# Substitutions in a nanobody designed against a bacterial ABM domain-containing protein

The target is a bacterial ABM domain-containing protein: MTSRVYVLAQFKPKAGKEAELFNVLKSLEPDSYREEGCIQYMLTRQIDHPSATRNDYPIVFNEIWQDAESWAAHGRRKQIQHFFNSQVKDPAGLVEDAIVTAYSDEGYDYDAPCFDV

The starting nanobody, numbered sequentially along its chain: DVQLVESGGGLVQPGGSLRLSCAASGFDIEFSGMGWFRQAPGKEREFIGAIQVLYDLTYYADSEQGRFTISRDNSKNTLYLQMNSLRPEDTAVYYCAKHENQVSKKFGESYFDYWGQGTLVTVSS

In silico complex, binder last:
Amino acid sequence: MTSRVYVLAQFKPKAGKEAELFNVLKSLEPDSYREEGCIQYMLTRQIDHPSATRNDYPIVFNEIWQDAESWAAHGRRKQIQHFFNSQVKDPAGLVEDAIVTAYSDEGYDYDAPCFDV
Amino acid sequence: DVQLVESGGGLVQPGGSLRLSCAASGFDIEFSGMGWFRQAPGKEREFIGAIQVLYDLTYYADSEQGRFTISRDNSKNTLYLQMNSLRPEDTAVYYCAKHENQVSKKFGESYFDYWGQGTLVTVSS
């Protein structure tokens, strides 16, 4: 049994570029969702909510991968590498900074009942 | 445990070349941001360059003027620094470091959470 990998890819846009960056990142969803081992690949935007702390990274990909190998394969795709080269590395790119964090479900059995109702 | 071990330092004449290695253990460099720093005697630690390994995105301090190249071998879990056209001013202890985040563009010393012990490079006639 392999552990699923939950990934938060968090993006800080350059000033005034949030909407444009959101659209560029959104364009990555269709082909990424079709990758072998992709369980979830969903772009979200930070909201203002009194029970939530704001941070400087308002645009987040919420990703779930079957295993670390499928996540690595995602990172090697030409479309993904092109995004990082053109938007993160290039001084004319839309990204000021990014943070990627990963979490294990530690082999949770998704076919087992959680609770009797 | 995360460990970084630099090697390849030594004495070299001005104009020479040297390749430093940084053997990593306890994590996979492929999914990491990695950097090189140096510290000359009596000076503060200085950023040389960094790599976001998975995307092969390299960054260099302006002061290096294209003389240094960062590379890696993922199968050996090893980072490299190729230094060419060495000068006496390049004499320093060279450190590799692991960034707290694989894709961040913030390269201040405080953003690196693990450090090697360093390897001494001496450039002298």

All structures and binding effects described here are computed, and none is measured.

## Trial 1: F31Y/Y55K/V103L

Each of the binder's three CDR loops receives a substitution. F31 in CDR1 rests on target A72, Y55 in CDR2 lies against target G75, Q81 and F84, and V103 in CDR3 meets target F84, A98, I99 and V100.

The predicted effect is strongly negative, so the starting design remains the parent. The variant cannot be placed reliably on the target. Putting a charged lysine where an aromatic ring was packed may be costly, but the other substitutions could share the blame.

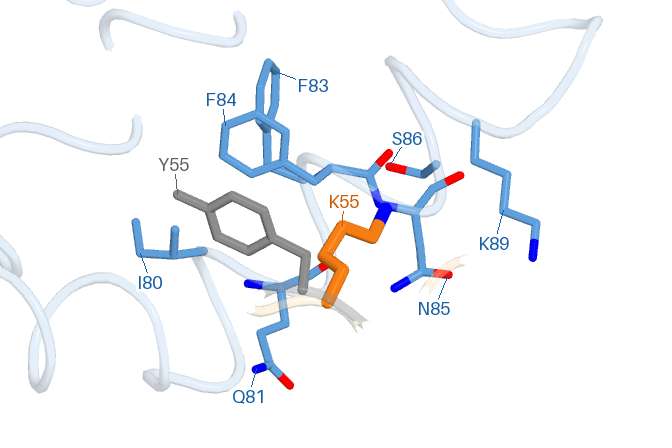
Y55K laid onto the parent's pose near target Q81, F84 and N85, with the old side chain gray, the new one orange and target residues blue. In every panel, a dashed line is a polar contact in that particular model; the text goes by what most predictions agree on, which may be fewer bonds.

## Trial 2: Q52I/Y55W/K106N

In the parent, Q52 grazes target V88, Y55 covers target G75, Q81 and F84, and K106 leans on target D97.

Together these substitutions have a large negative predicted effect. No dependable binding geometry emerges. Tryptophan may fit poorly in the tyrosine's place, and removing a positive charge beside the target's acidic D97 may also hurt.

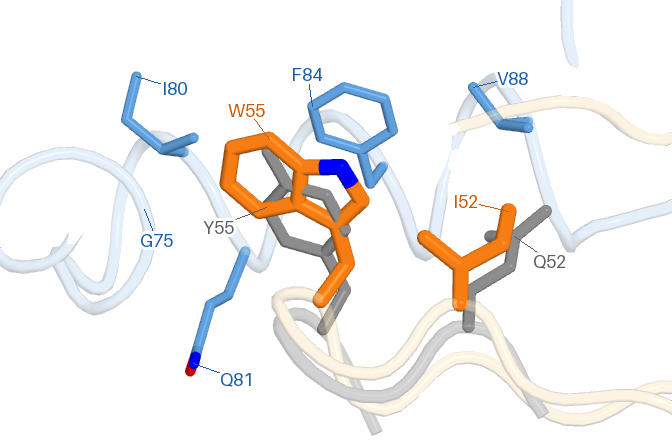
Y55W and Q52I with target G75, I80, Q81, F84 and V88.

## Trial 3: Y55V

Binder Y55 now changes alone, exchanging the ring that spans target G75, Q81 and F84 for a short, branched side chain.

The predicted effect is negative. V55 still meets Q81 and F84 but loses G75, while binder L54 picks up a contact with F84. Hydrophobic character alone seems insufficient here, and the reach and flat face of tyrosine probably matter.

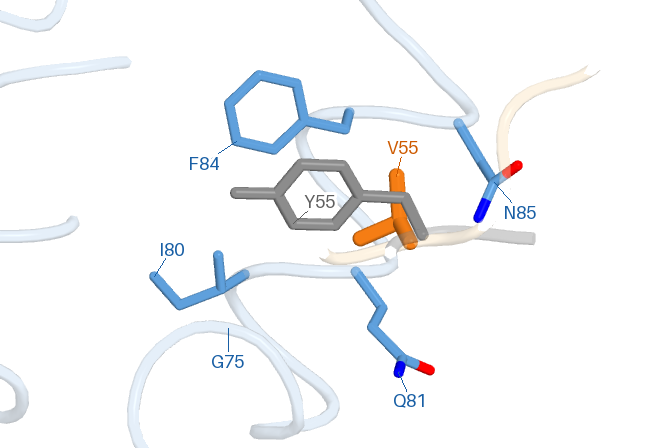
Y55V with target G75, Q81 and F84.

## Trial 4: D56N

Binder D56, in CDR2, has no persistent contact with the target. Asparagine keeps its size and removes its negative charge.

Here the predicted effect is positive, and the variant becomes the parent. N56 has no persistent contact in this model either, so direct interactions do not explain the gain. A neutral amide may be easier to accommodate near the interface than a carboxylate, which holds water more tightly.

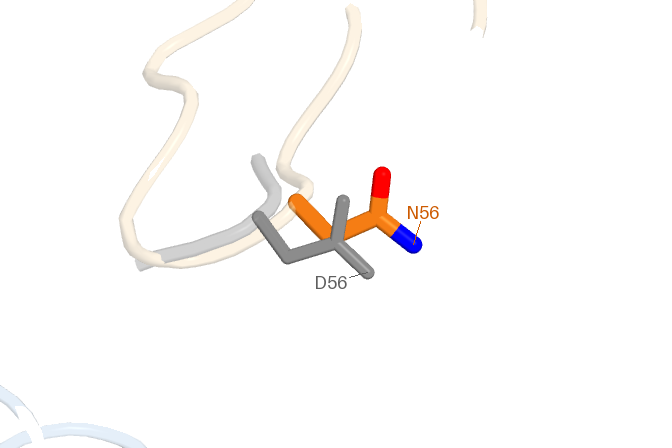
D56N, with no target residue close enough to be drawn.

## Trial 5: M34L/T58I/Q102L

Binder M34, in CDR1, does not engage the target. In the current parent, T58 only brushes target K89, and Q102 only brushes target V100.

The combination has a positive predicted effect, and all three substitutions pass into the new parent. L102 packs against target W71 and V100, and the backbone of I58 hydrogen-bonds to K89. Binder K105 trades a hydrogen bond with target D97 for one to the backbone of target V95. Leucine plausibly suits the nonpolar W71 and V100 better than glutamine does, although its contribution is not isolated.

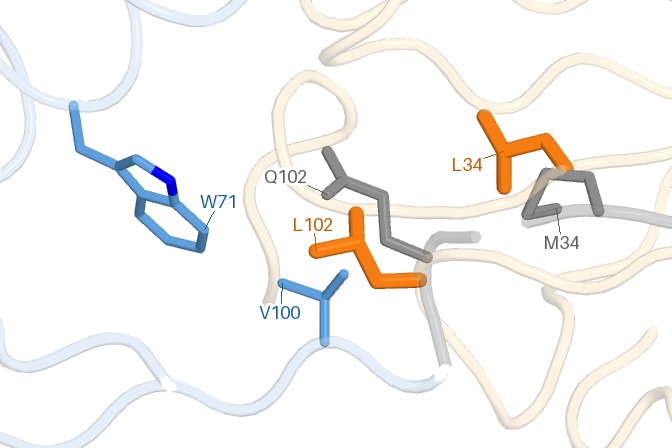
Q102L and M34L with target W71 and V100.

## Trial 6: L54W/N56Y/L57M

These CDR2 residues face helical parts of the target. In the new parent, L54 sits on target W71, A72 and G75, N56 now touches target Q81, and L57 lies on target F84 and N85.

The predicted effect is strongly negative. W54 hydrogen-bonds to the G75 backbone and packs against G75, Q81 and F84, leaving W71 and A72. Y56 meets N85, and M57 meets F84 and target V88. Binder F31 and Y55 lose contacts as CDR3 gains some, suggesting that the added bulk shifts the binder out of its fit.

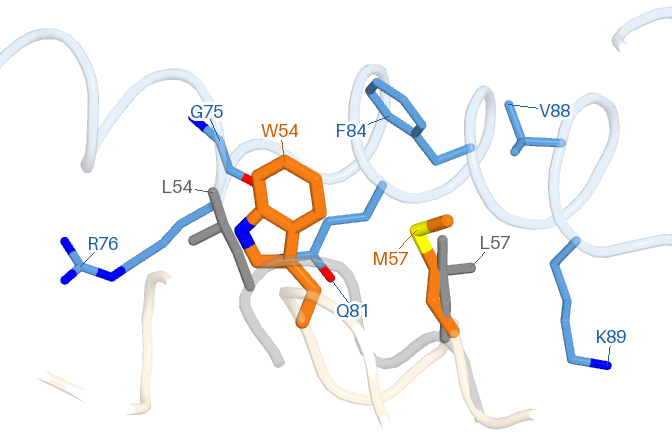
L54W and L57M, with the parent laid onto the new pose, near target G75, Q81, F84 and V88.

## Trial 7: L54K/L102F/K105E

Binder L54 contacts target W71, A72 and G75, and binder L102 contacts target W71 and V100. Binder K105 rests on target V88 and hydrogen-bonds to the target backbone at V88 and V95.

A large negative effect is predicted, and the model finds no convincing placement. Glutamate cannot donate hydrogen bonds to backbone carbonyls as lysine does, and K54 would bring charge to a nonpolar patch. Either could contribute, as could the larger ring at 102.

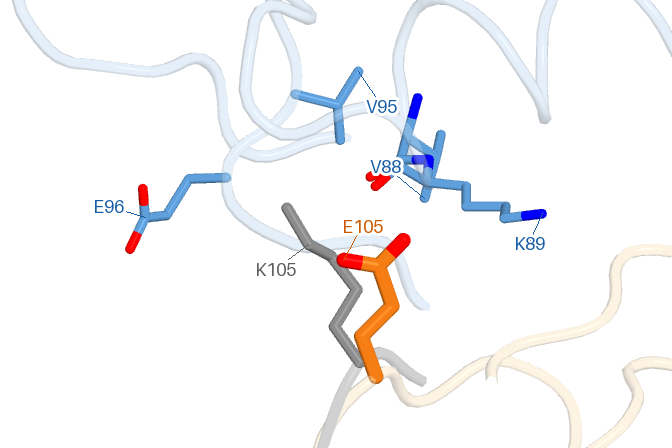
K105E laid onto the parent's pose, with target V88, K89, V95 and E96.

## Trial 8: N56S/I58S

Serine replaces both binder N56, which lies against target Q81, and binder I58, whose backbone bonds to target K89.

For this pair the predicted effect is negative. S56 scarcely reaches Q81, whereas S58 keeps the backbone hydrogen bond. The cost may come from looser packing at 56, or from losing support that isoleucine gives to the loop.

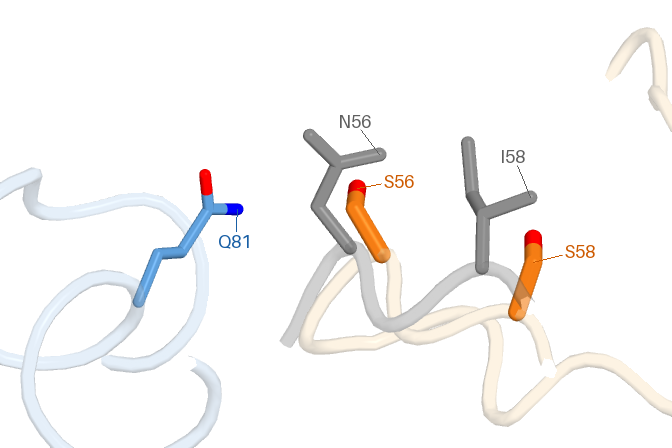
N56S and I58S with target Q81.

## Trial 9: Y111E

Binder Y111, a CDR3 aromatic with no lasting target contact, becomes an acidic residue.

The substitution is negative in its predicted effect. E111 also stays off the target, but binder K105 loses its bond to the backbone of target V95, and binder V103 gains contact with target I99. The tyrosine may act indirectly, by helping to shape CDR3.

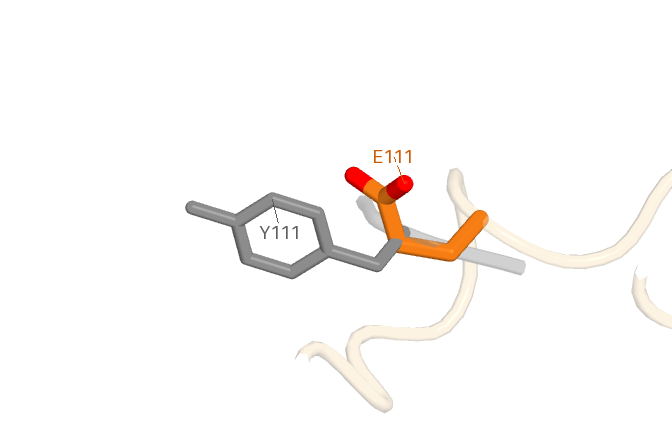
Y111E, with no target residue near enough to appear.

## Trial 10: Y55W/L57W

Tryptophan replaces binder Y55, which in this parent touches target G75, I80 and F84, and binder L57, which touches target F84 and N85.

The predicted effect is negative and large. W55 hydrogen-bonds to the G75 backbone and meets target Q81 and F84. W57 bonds to N85 and spreads over target F84, V88 and K89. Meanwhile, binder L54 leaves target W71 and A72, and binder I58 loses its bond to K89. The big rings appear to make their contacts at their neighbors' expense.

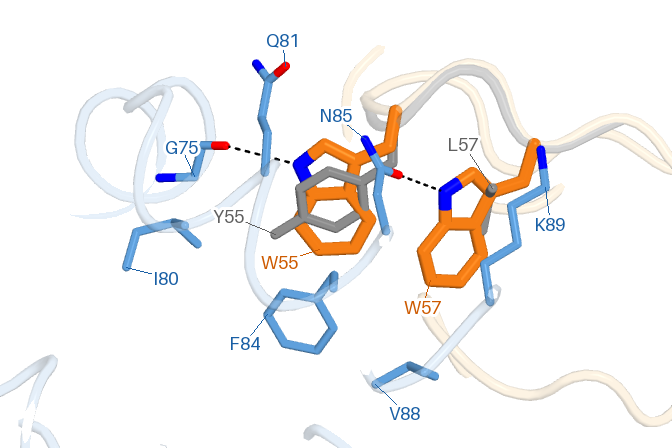
Y55W and L57W, with the parent laid onto the new pose, near target G75, F84, N85 and K89.

## Trial 11: Y55L/N56S

Two adjacent binder residues shrink: Y55, which reaches target G75, I80 and F84, and N56, which reaches target Q81.

This has a negative predicted effect. L55 retains only F84, S56 just skims Q81, and binder L54 loses target W71. As with valine in trial 3, an aliphatic side chain seems unable to cover the tyrosine's surface, though the serine may add to the loss.

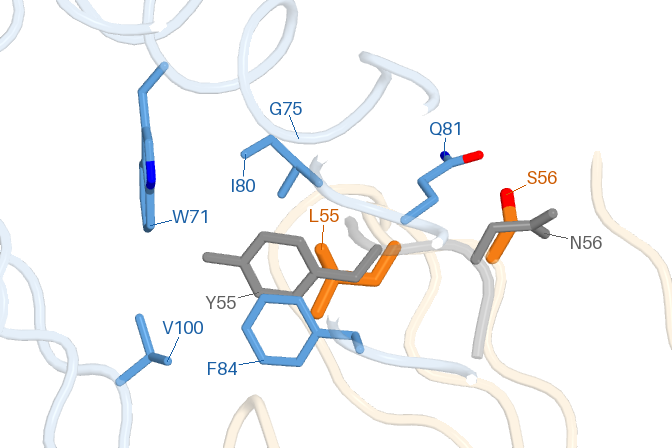
Y55L and N56S with target W71, G75, I80, Q81 and F84.

## Trial 12: N56D/L57I

Binder N56, beside target Q81, reverts to aspartate. Binder L57, on target F84 and N85, becomes its beta-branched isomer.

The prediction is a strongly negative effect. D56 makes only marginal contact with Q81, and I57 keeps F84 but exchanges N85 for target K89. Added hydrogen bonds from CDR3 do not compensate. Trial 4 suggests that the restored charge is part of the cost, and the altered branching at 57 may be another part.

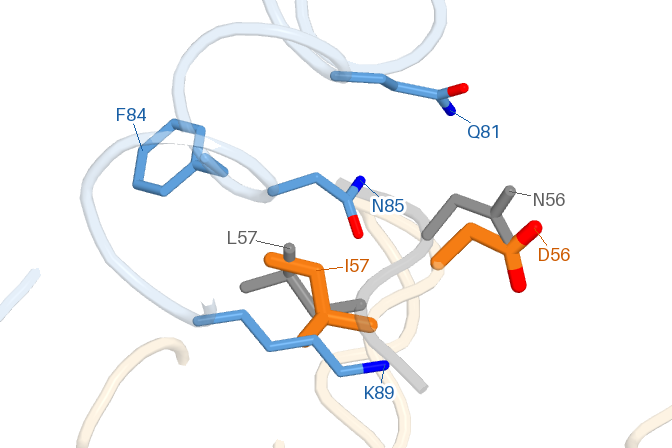
L57I and N56D with target Q81, F84, N85 and K89.

## Trial 13: L54V/L57F/L102F

Three binder leucines change: L54 on target W71, A72 and G75, L57 on target F84 and N85, and L102 on target W71 and V100.

Their replacement has a strongly negative predicted effect. V54 gives up the leucine's packing and makes only a backbone hydrogen bond to target Q81. F57 adds target K89, and F102 holds only V100. Binder F31 also loses target A68 and W71, so withdrawal from the surface around W71 is a likely cause.

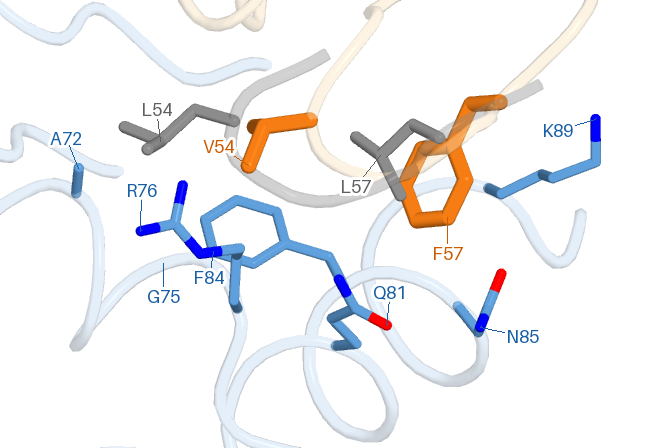
L54V and L57F with target A72, G75, Q81, F84, N85 and K89.

## Trial 14: F31I/Y55W

The parent's F31 lies along target A68, W71 and A72, and its Y55 lies across target G75, I80 and F84.

The effect is predicted to be strongly negative. W55 keeps the tyrosine's partners, adds target Q81 and V100, and bonds through its backbone to target N85. However, I31 hardly reaches W71 and A72, and binder L54 loses W71. Wider contact at 55 apparently cannot offset weaker packing on this helix, and may help to cause it.

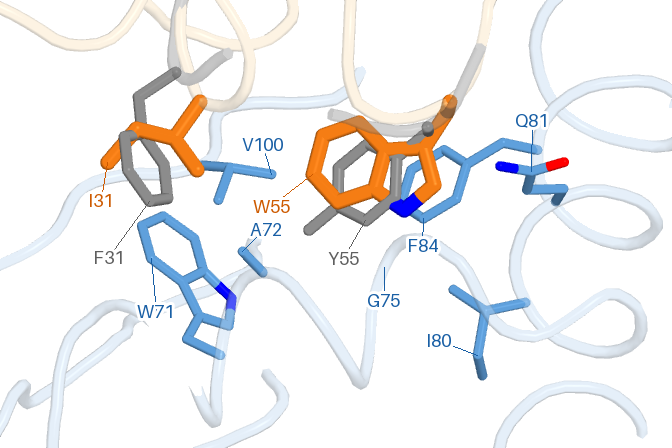
Y55W and F31I with target W71, A72, G75, I80 and F84.

## Trial 15: L54S

A small polar side chain replaces binder L54, which covers target W71, A72 and G75.

The predicted effect is negative. S54 loses that packing and instead forms a backbone hydrogen bond to target Q81. Because this substitution stands alone, it gives the clearest indication that nonpolar coverage by L54 is worth more than the bond that replaces it.

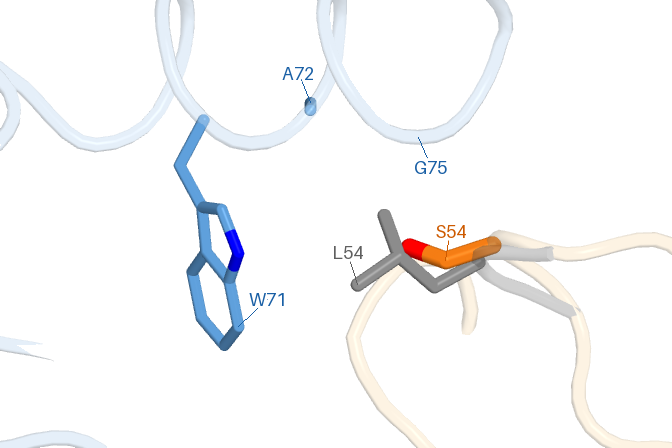
L54S with target W71, A72 and G75.

## Trial 16: F112Y

Binder F112, in CDR3, makes no stable contact with the target. Tyrosine adds a hydroxyl to its ring.

The predicted effect is roughly neutral, and the parent is retained. Y112 does not engage the target either, and the shared ring probably preserves any structural role.

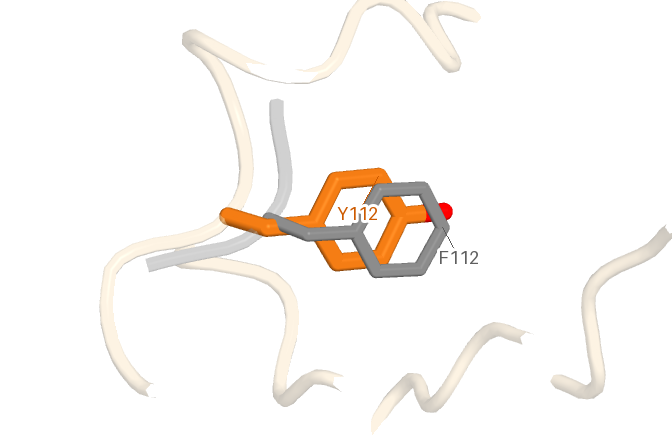
F112Y, with no target residue within drawing distance.

## Trial 17: E109P

Binder E109, also in CDR3, has no consistent partner on the target. Proline removes its charge and restricts the backbone.

Essentially no effect is predicted, so the parent stays. P109 likewise lacks a target partner, and the loop seems to tolerate the constraint without profiting from it.

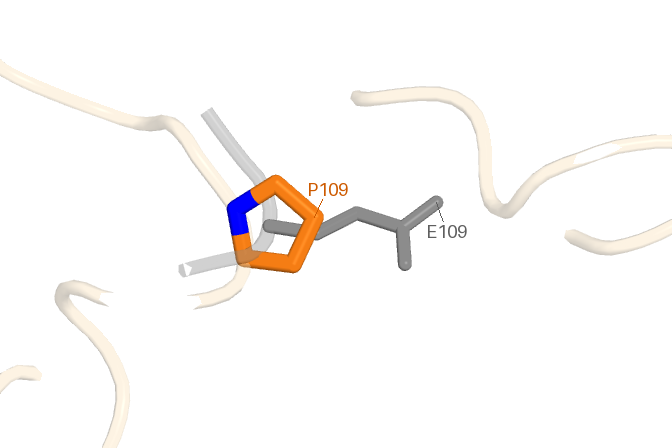
E109P, with no target residue close enough to show.

## Trial 18: Q52D/F112Y

An aspartate at binder position 52, in CDR2, accompanies the tyrosine at 112. Neither Q52 nor F112 keeps up a contact with the target in the parent.

The pair has a positive predicted effect, and both substitutions are kept. Since F112Y alone is neutral, Q52D is the likely source, by itself or together with Y112. Neither new residue steadily touches the target, so the contacts leave the gain unexplained.

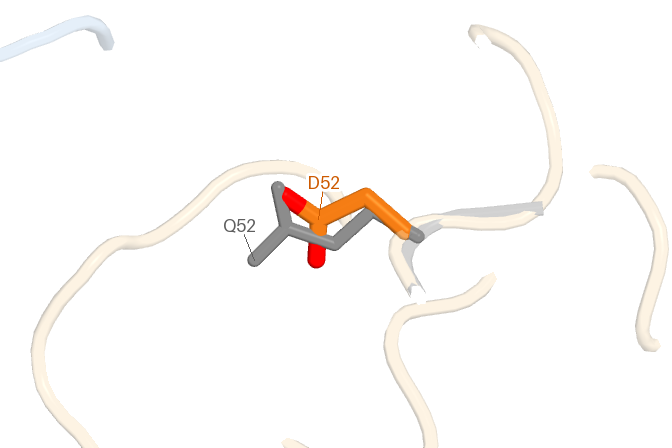
Q52D, with no target residue near enough to be drawn.

## The resulting design: M34L/Q52D/D56N/T58I/Q102L/F112Y

The best design combines the substitutions of trials 4, 5 and 18. Relative to the start, their predicted effect is strongly positive, and the interface is modelled with confidence.

Its sequence is: DVQLVESGGGLVQPGGSLRLSCAASGFDIEFSGLGWFRQAPGKEREFIGAIDVLYNLIYYADSEQGRFTISRDNSKNTLYLQMNSLRPEDTAVYYCAKHENLVSKKFGESYYDYWGQGTLVTVSS

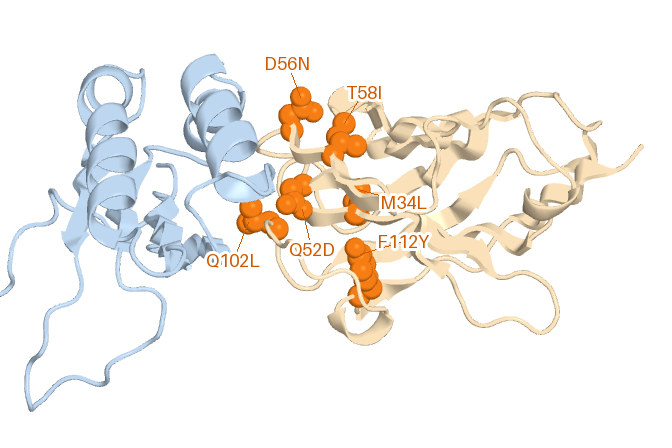
The whole final complex, with the target pale blue, the binder pale orange and side chains that differ from the start as orange spheres.

## What this target wants from a binder

The predictions favor closely fitted, largely nonpolar packing on the target's helices. Binder F31 and L54 cover target A68, W71, A72 and G75, while binder Y55 and L57 extend that coverage to target I80, F84 and N85. The preferred side chains are phenylalanine at 31, tyrosine at 55 and leucine at 54 and 57, although only 54 and 55 are tested singly. At binder position 56, beside target Q81, a neutral amide is favored over an acid. In CDR3, the aliphatic L102 and V103 rest on target V100, in a strand.

Polar contacts complete the modelled interface. Binder E30, which is never varied, forms a salt bridge with target R76. Target K89 bonds to the backbone of binder I58 and lies against binder Y59. Binder K105 donates hydrogen bonds to the target backbone, at V88 and E96 in the final model.

The predictions disfavor smaller side chains at binder positions 54 and 55, and glutamate in place of Y111. They also disfavor every tested combination that puts tryptophan at 54, 55 or 57, lysine at 54 or 55, or phenylalanine at 102. New contacts do not appear to pay when they displace existing packing, especially around target W71 and A72.